Biochemist: The target is a response regulator receiver domain-containing protein from Cryptosporangium.

Target sequence: MMKAFAPATTLAEPRVPTTGAQVLVIDDDPDIRAMLEWALSRSGLDVATAVDGRTGLAAASALRPDLIVLDVMMPGQSGLLVCDQLRRTSSTMTTPILMLSAAPTETNMAWGREAGANAFLAKPLSPALLTAHVHRMLDEGPATPPPWHAPRSR

Starting minibinder: SDSDYIWYIIVEGSSDEAKEMLEDLFDFVAYVSRGQGIEGVLYELDDTLILTLFFDDKKLAKRYFKLVKKIHKYFQGDVEVTIELNRVRR

Predicted structure:
């Protein structure tokens, strides 16, 4: 078998229908973010991205995505803190959240569940496994609001 | 000078998992490299699937070398593949 691609003149692209569910990917690594966007988009999803926790929270509120894919390890603001904040915000409190971690421990996974994540996947993971999980979570629909511990914030 | 060289990345593997990764990597690189003047070939030789990416520019080749290694680690880090960056005189 043999396949090839070559430099090509960009052709006019057909408009992609927006009939699929919308997913927000929050990951600080531009290469990983591009790969996640590519994998999810080719499965028929409408994908938006954010580069960090702060912009991710803003995008989640503005877009109200059907699902959020959230990296645990981000500079400045941990993905666990972002997940907790999403659950405390009325516009996103029932949004399904899939967390991705390169080094999951029982503690990190327990913290993810405590913060309100619906699923937790270890890296490395194949694009096929990622997309299967995302579609499964979308089919299940909005998360049941957990019996929240209401944090005593300052 | 560096303009006298074609730079290339070779990724190869023989397992079913490696071949699946190389097919995904081929499709992904084809997608993200549009407009950057990159050529890629994916072919099988003796049960080994081989992805070769060609570059006229050293900096671009090094950037894609890092990208390919990162994608391998992130998605299929335990899958055995060989990843090399080389050059050949035009």

All structures and shifts in binding here come from computation, not measurement.

Is the Gly40Glu, Lys70Arg variant predicted to bind worse than its parent, the starting design?

Structural biologist: Yes, far worse. In the parent, strand residue Gly40 makes a backbone hydrogen bond with target Phe5, and Lys70, on the second helix, forms salt bridges with target Asp29 and Asp31. The variant has no reliable placement, so neither change can be singled out.

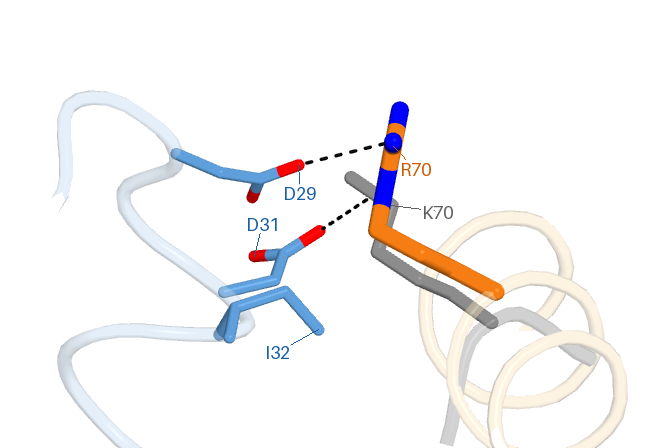
Lys70Arg beside target Asp29, Asp31 and Ile32, with the old side chain gray, the new orange and target residues blue. Only one of the repeated predictions is pictured each time, with dashes for its possible hydrogen bonds; the text counts only contacts that most of the models share.

Biochemist: Is Val41Glu with Gly77Val expected to bind more strongly?

Structural biologist: No, about equally. Strand position 41 trades packing against target Met2 for glancing contacts with Lys3 and Ala4, and loop position 77 stops brushing target Pro124. Neither original contact seems important. The parent stays.

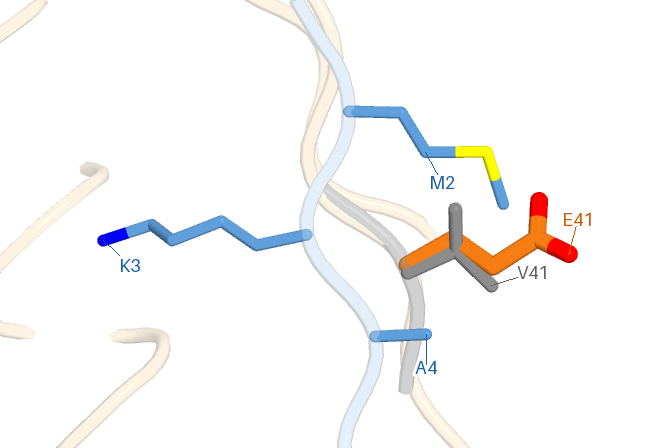
Val41Glu with target Met2, Lys3 and Ala4.

Biochemist: Do Asp27Asn, Tyr31Phe and Tyr74Val together enhance predicted binding?

Structural biologist: No, they diminish it. The parent's Asp27 pairs with target Arg42, its Tyr31 rests on Trp38, and its Tyr74 lies against Ile32 and Lys123. Losing a charge and a large ring could both hurt, but the variant's placement is too uncertain to tell.

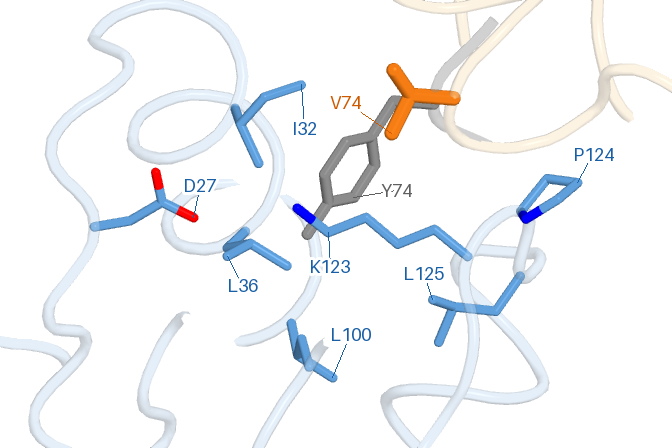
Tyr74Val amid target residues including Ile32, Lys123 and Leu125.

Biochemist: How would Ile71Phe affect the modelled interaction?

Structural biologist: It would strengthen it greatly. On the second helix, Ile71 packs only against target Met35, whereas phenylalanine also reaches Trp38. Binder Lys70 and Tyr74 gain contact with Met35, and Tyr74 with Leu36, though Phe75 loses its packing on Leu125. The larger ring probably fills this hydrophobic patch better. This becomes the parent.

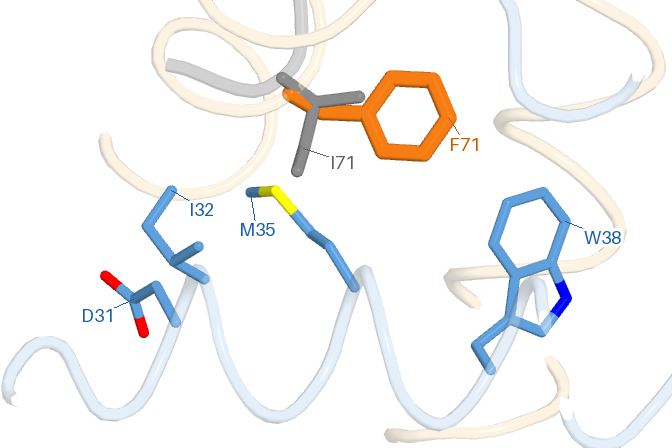
Ile71Phe with target Asp31, Ile32, Met35 and Trp38.

Biochemist: Is Tyr31Phe with Lys70Glu predicted to bind worse?

Structural biologist: Yes, much worse. Binder Phe31 keeps target Trp38 and adds Arg15 and Glu37, but Glu70 loses the salt bridges to target Asp29 and Asp31. Placing an acid beside two acids is the likely problem, even though binder Lys66 now pairs with Asp31.

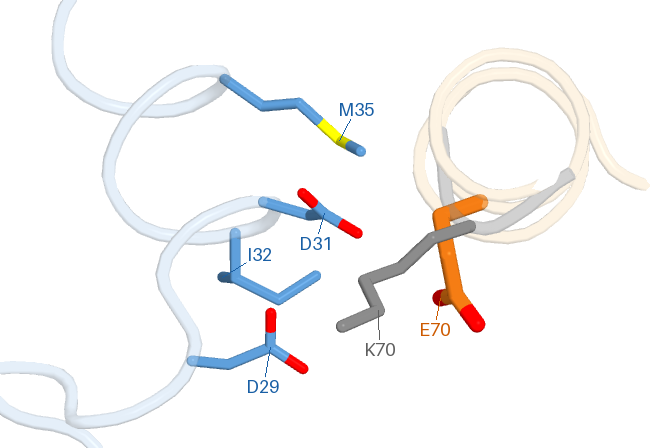
Lys70Glu with target Asp29, Asp31, Ile32 and Met35.

Biochemist: Should Gly37Ala, Glu39Tyr and Leu67Asn make a stronger binder?

Structural biologist: No, the prediction is weaker. In the binder's loop, Ala37 still grazes target Pro7 and Tyr39 adds contact with Ala6. On the second helix, Asn67 only skims target Asp31, where leucine packs, and Tyr74 loses target Met35. Looser helix packing may be responsible.

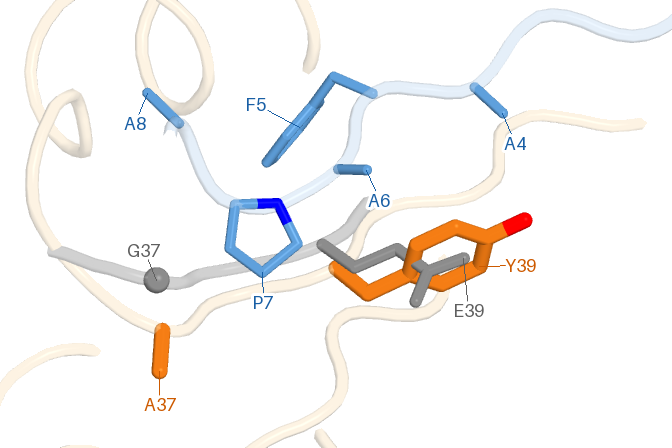
Glu39Tyr and Gly37Ala near target Phe5, Ala6 and Pro7.

Biochemist: Is modelled binding enhanced by Gly40Tyr?

Structural biologist: No, it's essentially unaltered. The binder shifts, losing position 40's backbone bond to target Phe5 and Phe26's packing on Lys3 and Phe5, while its Asp27 gains a hydrogen bond to Trp38. That hold on the target's N-terminal tail looks replaceable.

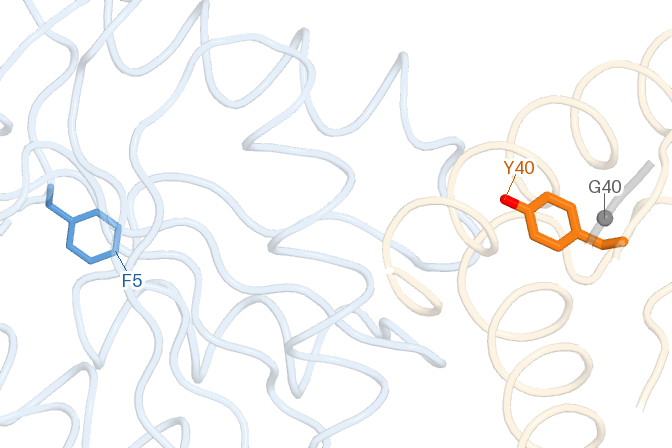
Gly40Tyr with target Phe5.

Biochemist: What would Val32Ile do?

Structural biologist: Probably little, by the prediction. Val32, on the first helix, only brushes target Ala34, and isoleucine makes no lasting contact, so the position seems peripheral.

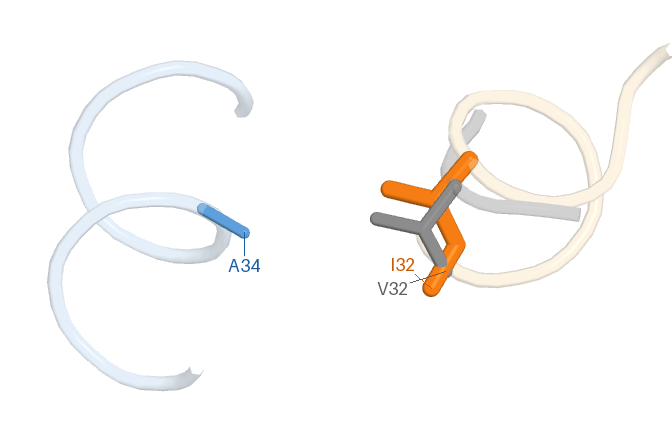
Val32Ile with target Ala34.

Biochemist: Is Asp24Gln expected to bind worse?

Structural biologist: Yes, worse. On the first helix, Asp24 lies against target Trp38 and forms a salt bridge with Arg42. Neutral glutamine keeps Trp38 and reaches Pro127 but forfeits the bridge, suggesting that the charge matters more than extra packing.

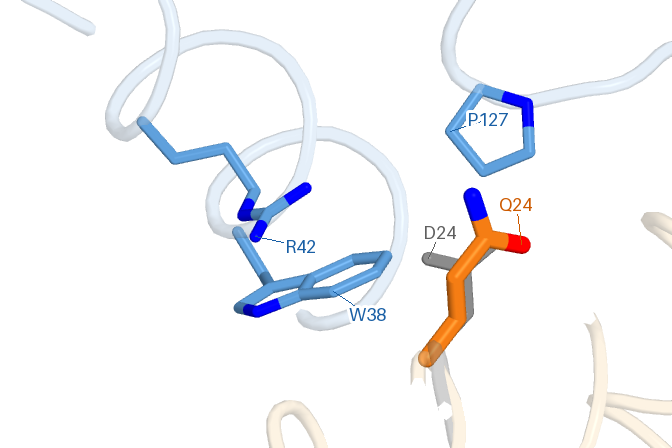
Asp24Gln with target Trp38, Arg42 and Pro127.

Biochemist: Is Phe26Glu with Val41Gly a stronger binder in the model?

Structural biologist: Yes, stronger. The parent's Phe26 and Val41 pack against the target's tail, from Met2 to Phe5. Glu26 merely grazes target Leu11, Gly41 has no stable contact, and binder Leu42 releases target Lys3. The binder shifts, and its Asp27 hydrogen-bonds to Trp38. Letting go of the tail may seat the helices better. Both changes carry forward.

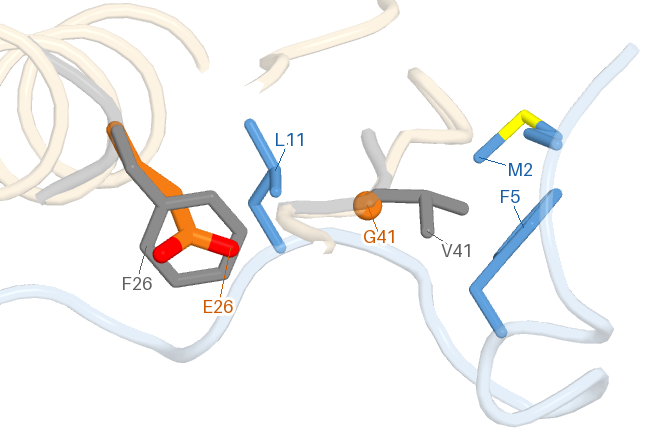
Phe26Glu and Val41Gly near target Met2, Phe5 and Leu11, with the old binder laid onto the new pose.

Biochemist: Does Tyr31Phe with Val88Glu enhance predicted binding?

Structural biologist: Yes, it does. Without its hydroxyl, the first-helix ring stays on target Glu37 and Trp38 but leaves Pro14. Strand position 88 has no consistent contact either way. The contacts don't explain the gain, but both changes enter the parent.

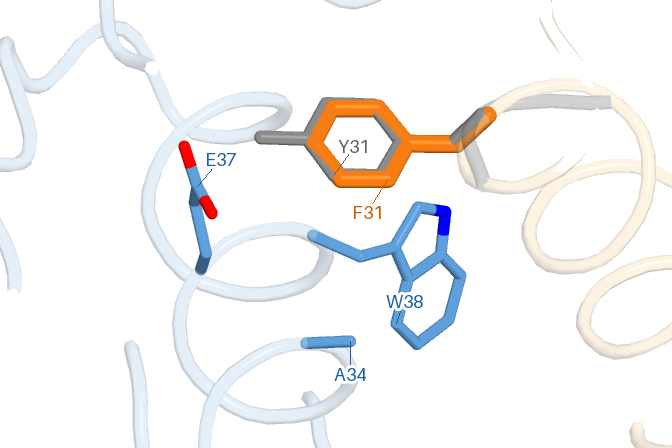
Tyr31Phe with target Ala34, Glu37 and Trp38, the old binder overlaid on the new pose.

Biochemist: How would Ser3Asp, Arg34Ala and Tyr43Leu alter the interaction?

Structural biologist: The prediction shows little difference. None of these positions steadily touches the target in the parent. Asp3 stays clear, Ala34 brushes target Glu13, and Leu43 meets Phe5. These tail contacts apparently add little, and the parent stays.

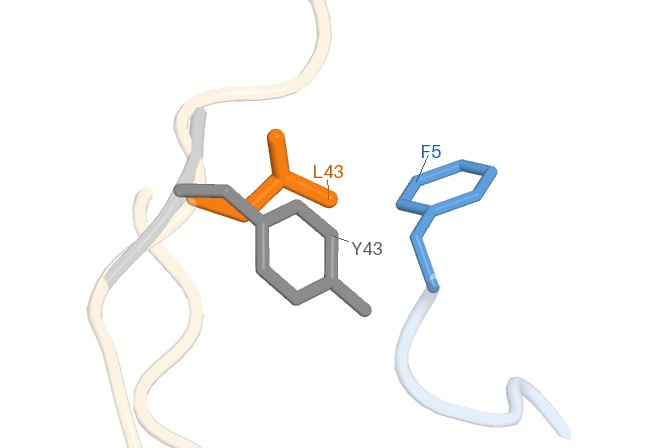
Tyr43Leu with target Phe5, the old binder overlaid on the new pose.

Biochemist: Is the Asp24Leu, Asp27Met variant predicted to bind worse?

Structural biologist: Yes, worse. Both replacements pack against target Trp38, but both salt bridges to Arg42 disappear, along with Asp27's hydrogen bond to Trp38. Hydrophobic contact seems a poor substitute for charge here.

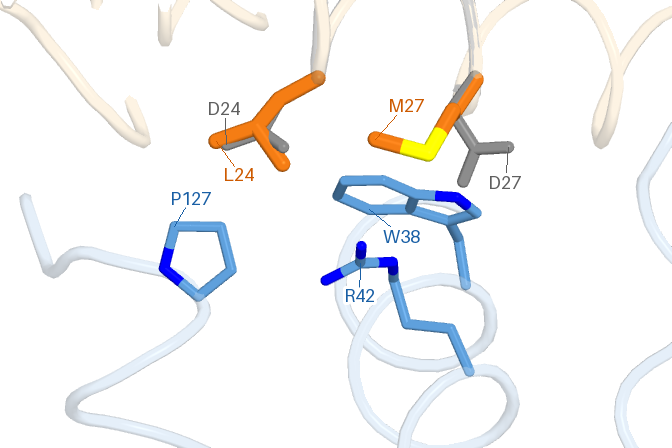
Asp24Leu and Asp27Met with target Trp38, Arg42 and Pro127, the old binder overlaid on the new pose.

Biochemist: Should Gln36Leu, Tyr43Leu and Gln76Tyr give a stronger binder?

Structural biologist: Yes, a stronger one is predicted. Positions 36 and 43 have no lasting target contact before or after. In the loop beyond the second helix, Gln76 only grazes target Ser126 and Pro127, while tyrosine packs against both. Rings sit well against proline, so that is a plausible cause, though not isolated. All three carry forward.

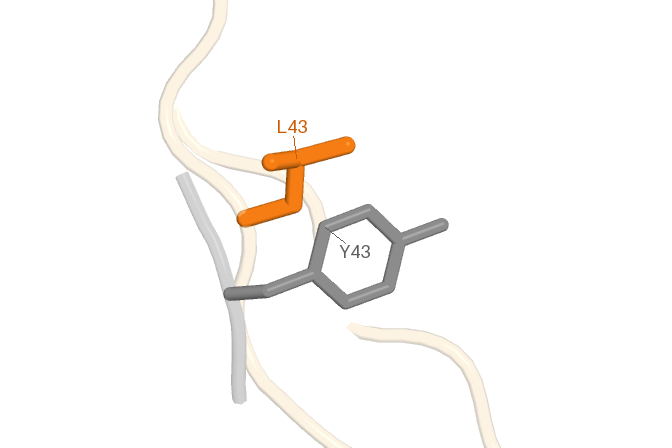
Tyr43Leu, with no target residue close enough to draw.

Biochemist: Is modelled binding enhanced by Phe75Lys?

Structural biologist: No, it's greatly diminished. Phe75, on the second helix, spans target Met35, Trp38, Ser126 and Pro127. Lysine keeps only the last two and loses the backbone bond to Ser126. Neighboring Tyr74 also loses target Leu36 and its backbone bond to Leu125. The ring apparently anchors this end of the helix.

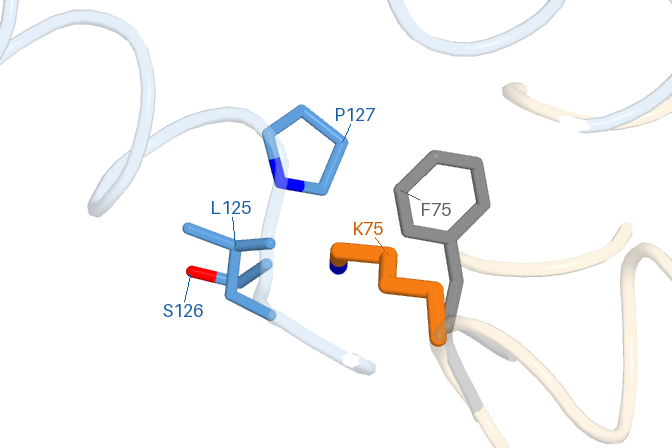
Phe75Lys with target Leu125, Ser126 and Pro127, the old binder overlaid on the new pose.

Biochemist: What would Phe28Gly with Arg63Glu do?

Structural biologist: Weaken the predicted interaction. On the first helix, Phe28 covers target Ala34, Met35 and Trp38, while glycine hardly reaches Trp38. On the second, Glu63 gives up arginine's salt bridge to target Asp31. Either loss could account for it.

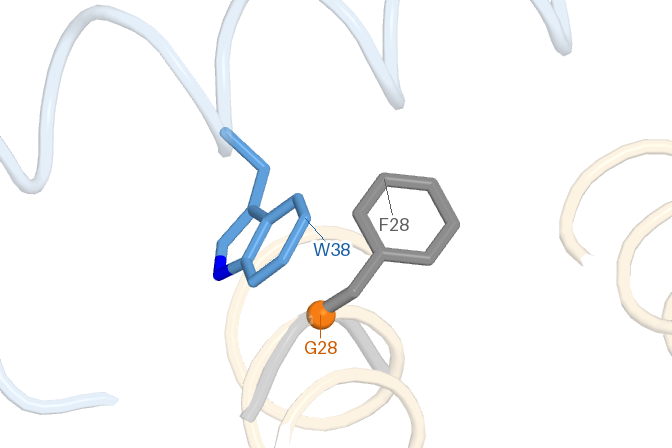
Phe28Gly with target Trp38, the old binder overlaid on the new pose.

Biochemist: Is Phe31Met with Lys70Arg expected to bind worse?

Structural biologist: Yes, worse. Binder Met31 keeps target Glu37 and Trp38 and adds Pro14. Arg70 retains both salt bridges but loses lysine's packing against target Ile32 and Met35. Charge alone may not suffice there, although removing the ring at 31 could also contribute.

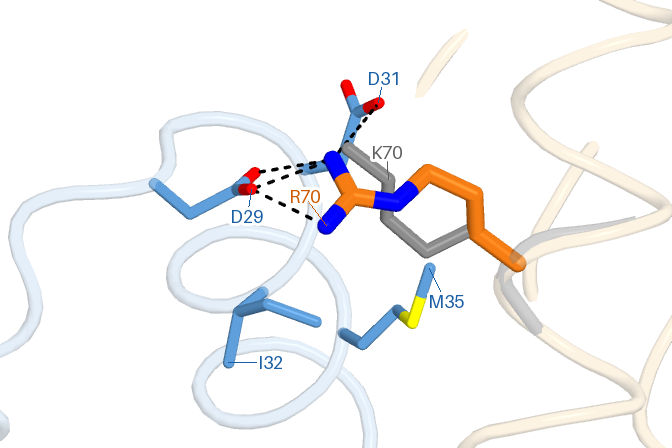
Lys70Arg with target Asp29, Asp31, Ile32 and Met35, the old binder overlaid on the new pose.

Biochemist: Which design is best overall?

Structural biologist: The one carrying Phe26Glu, Tyr31Phe, Gln36Leu, Val41Gly, Tyr43Leu, Ile71Phe, Gln76Tyr and Val88Glu. It is predicted to bind far better than the start, with a confidently modelled interface.

Its sequence: SDSDYIWYIIVEGSSDEAKEMLEDLEDFVAFVSRGLGIEGGLLELDDTLILTLFFDDKKLAKRYFKLVKKFHKYFYGDVEVTIELNRERR

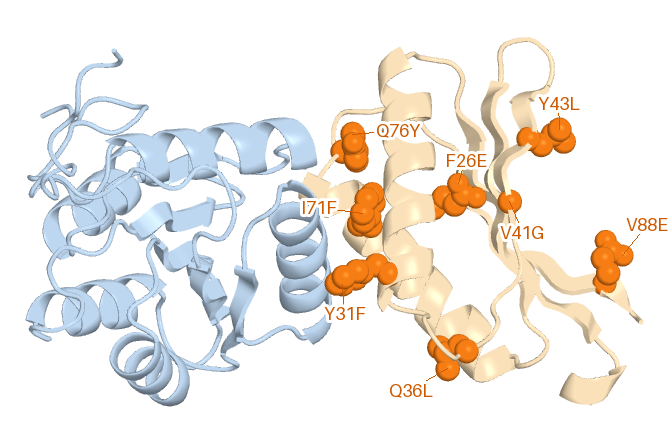
The final complex, target pale blue and binder pale orange, with side chains that differ from the start as orange spheres.

Biochemist: So what does this target want from a binder?

Structural biologist: The predictions favor aromatic rings around target Met35 and Trp38. The clearest cases are binder Phe71 and Phe75, supported by Phe28 and Phe31. Binder Tyr74 covers target Ile32 and Leu36 and bonds to Leu125's backbone, while Tyr76 rests on Ser126 and Pro127.

They also favor matched charges on either side: binder Asp24 and Asp27 facing target Arg42, and binder Lys70 and Arg63 facing the acidic patch of Asp29 and Asp31, with Leu67 packed alongside. They argue against neutralizing the binder's two acids, reversing its two positive charges, swapping Lys70 for arginine, or stripping the central rings. Contacts with the target's N-terminal tail appear dispensable.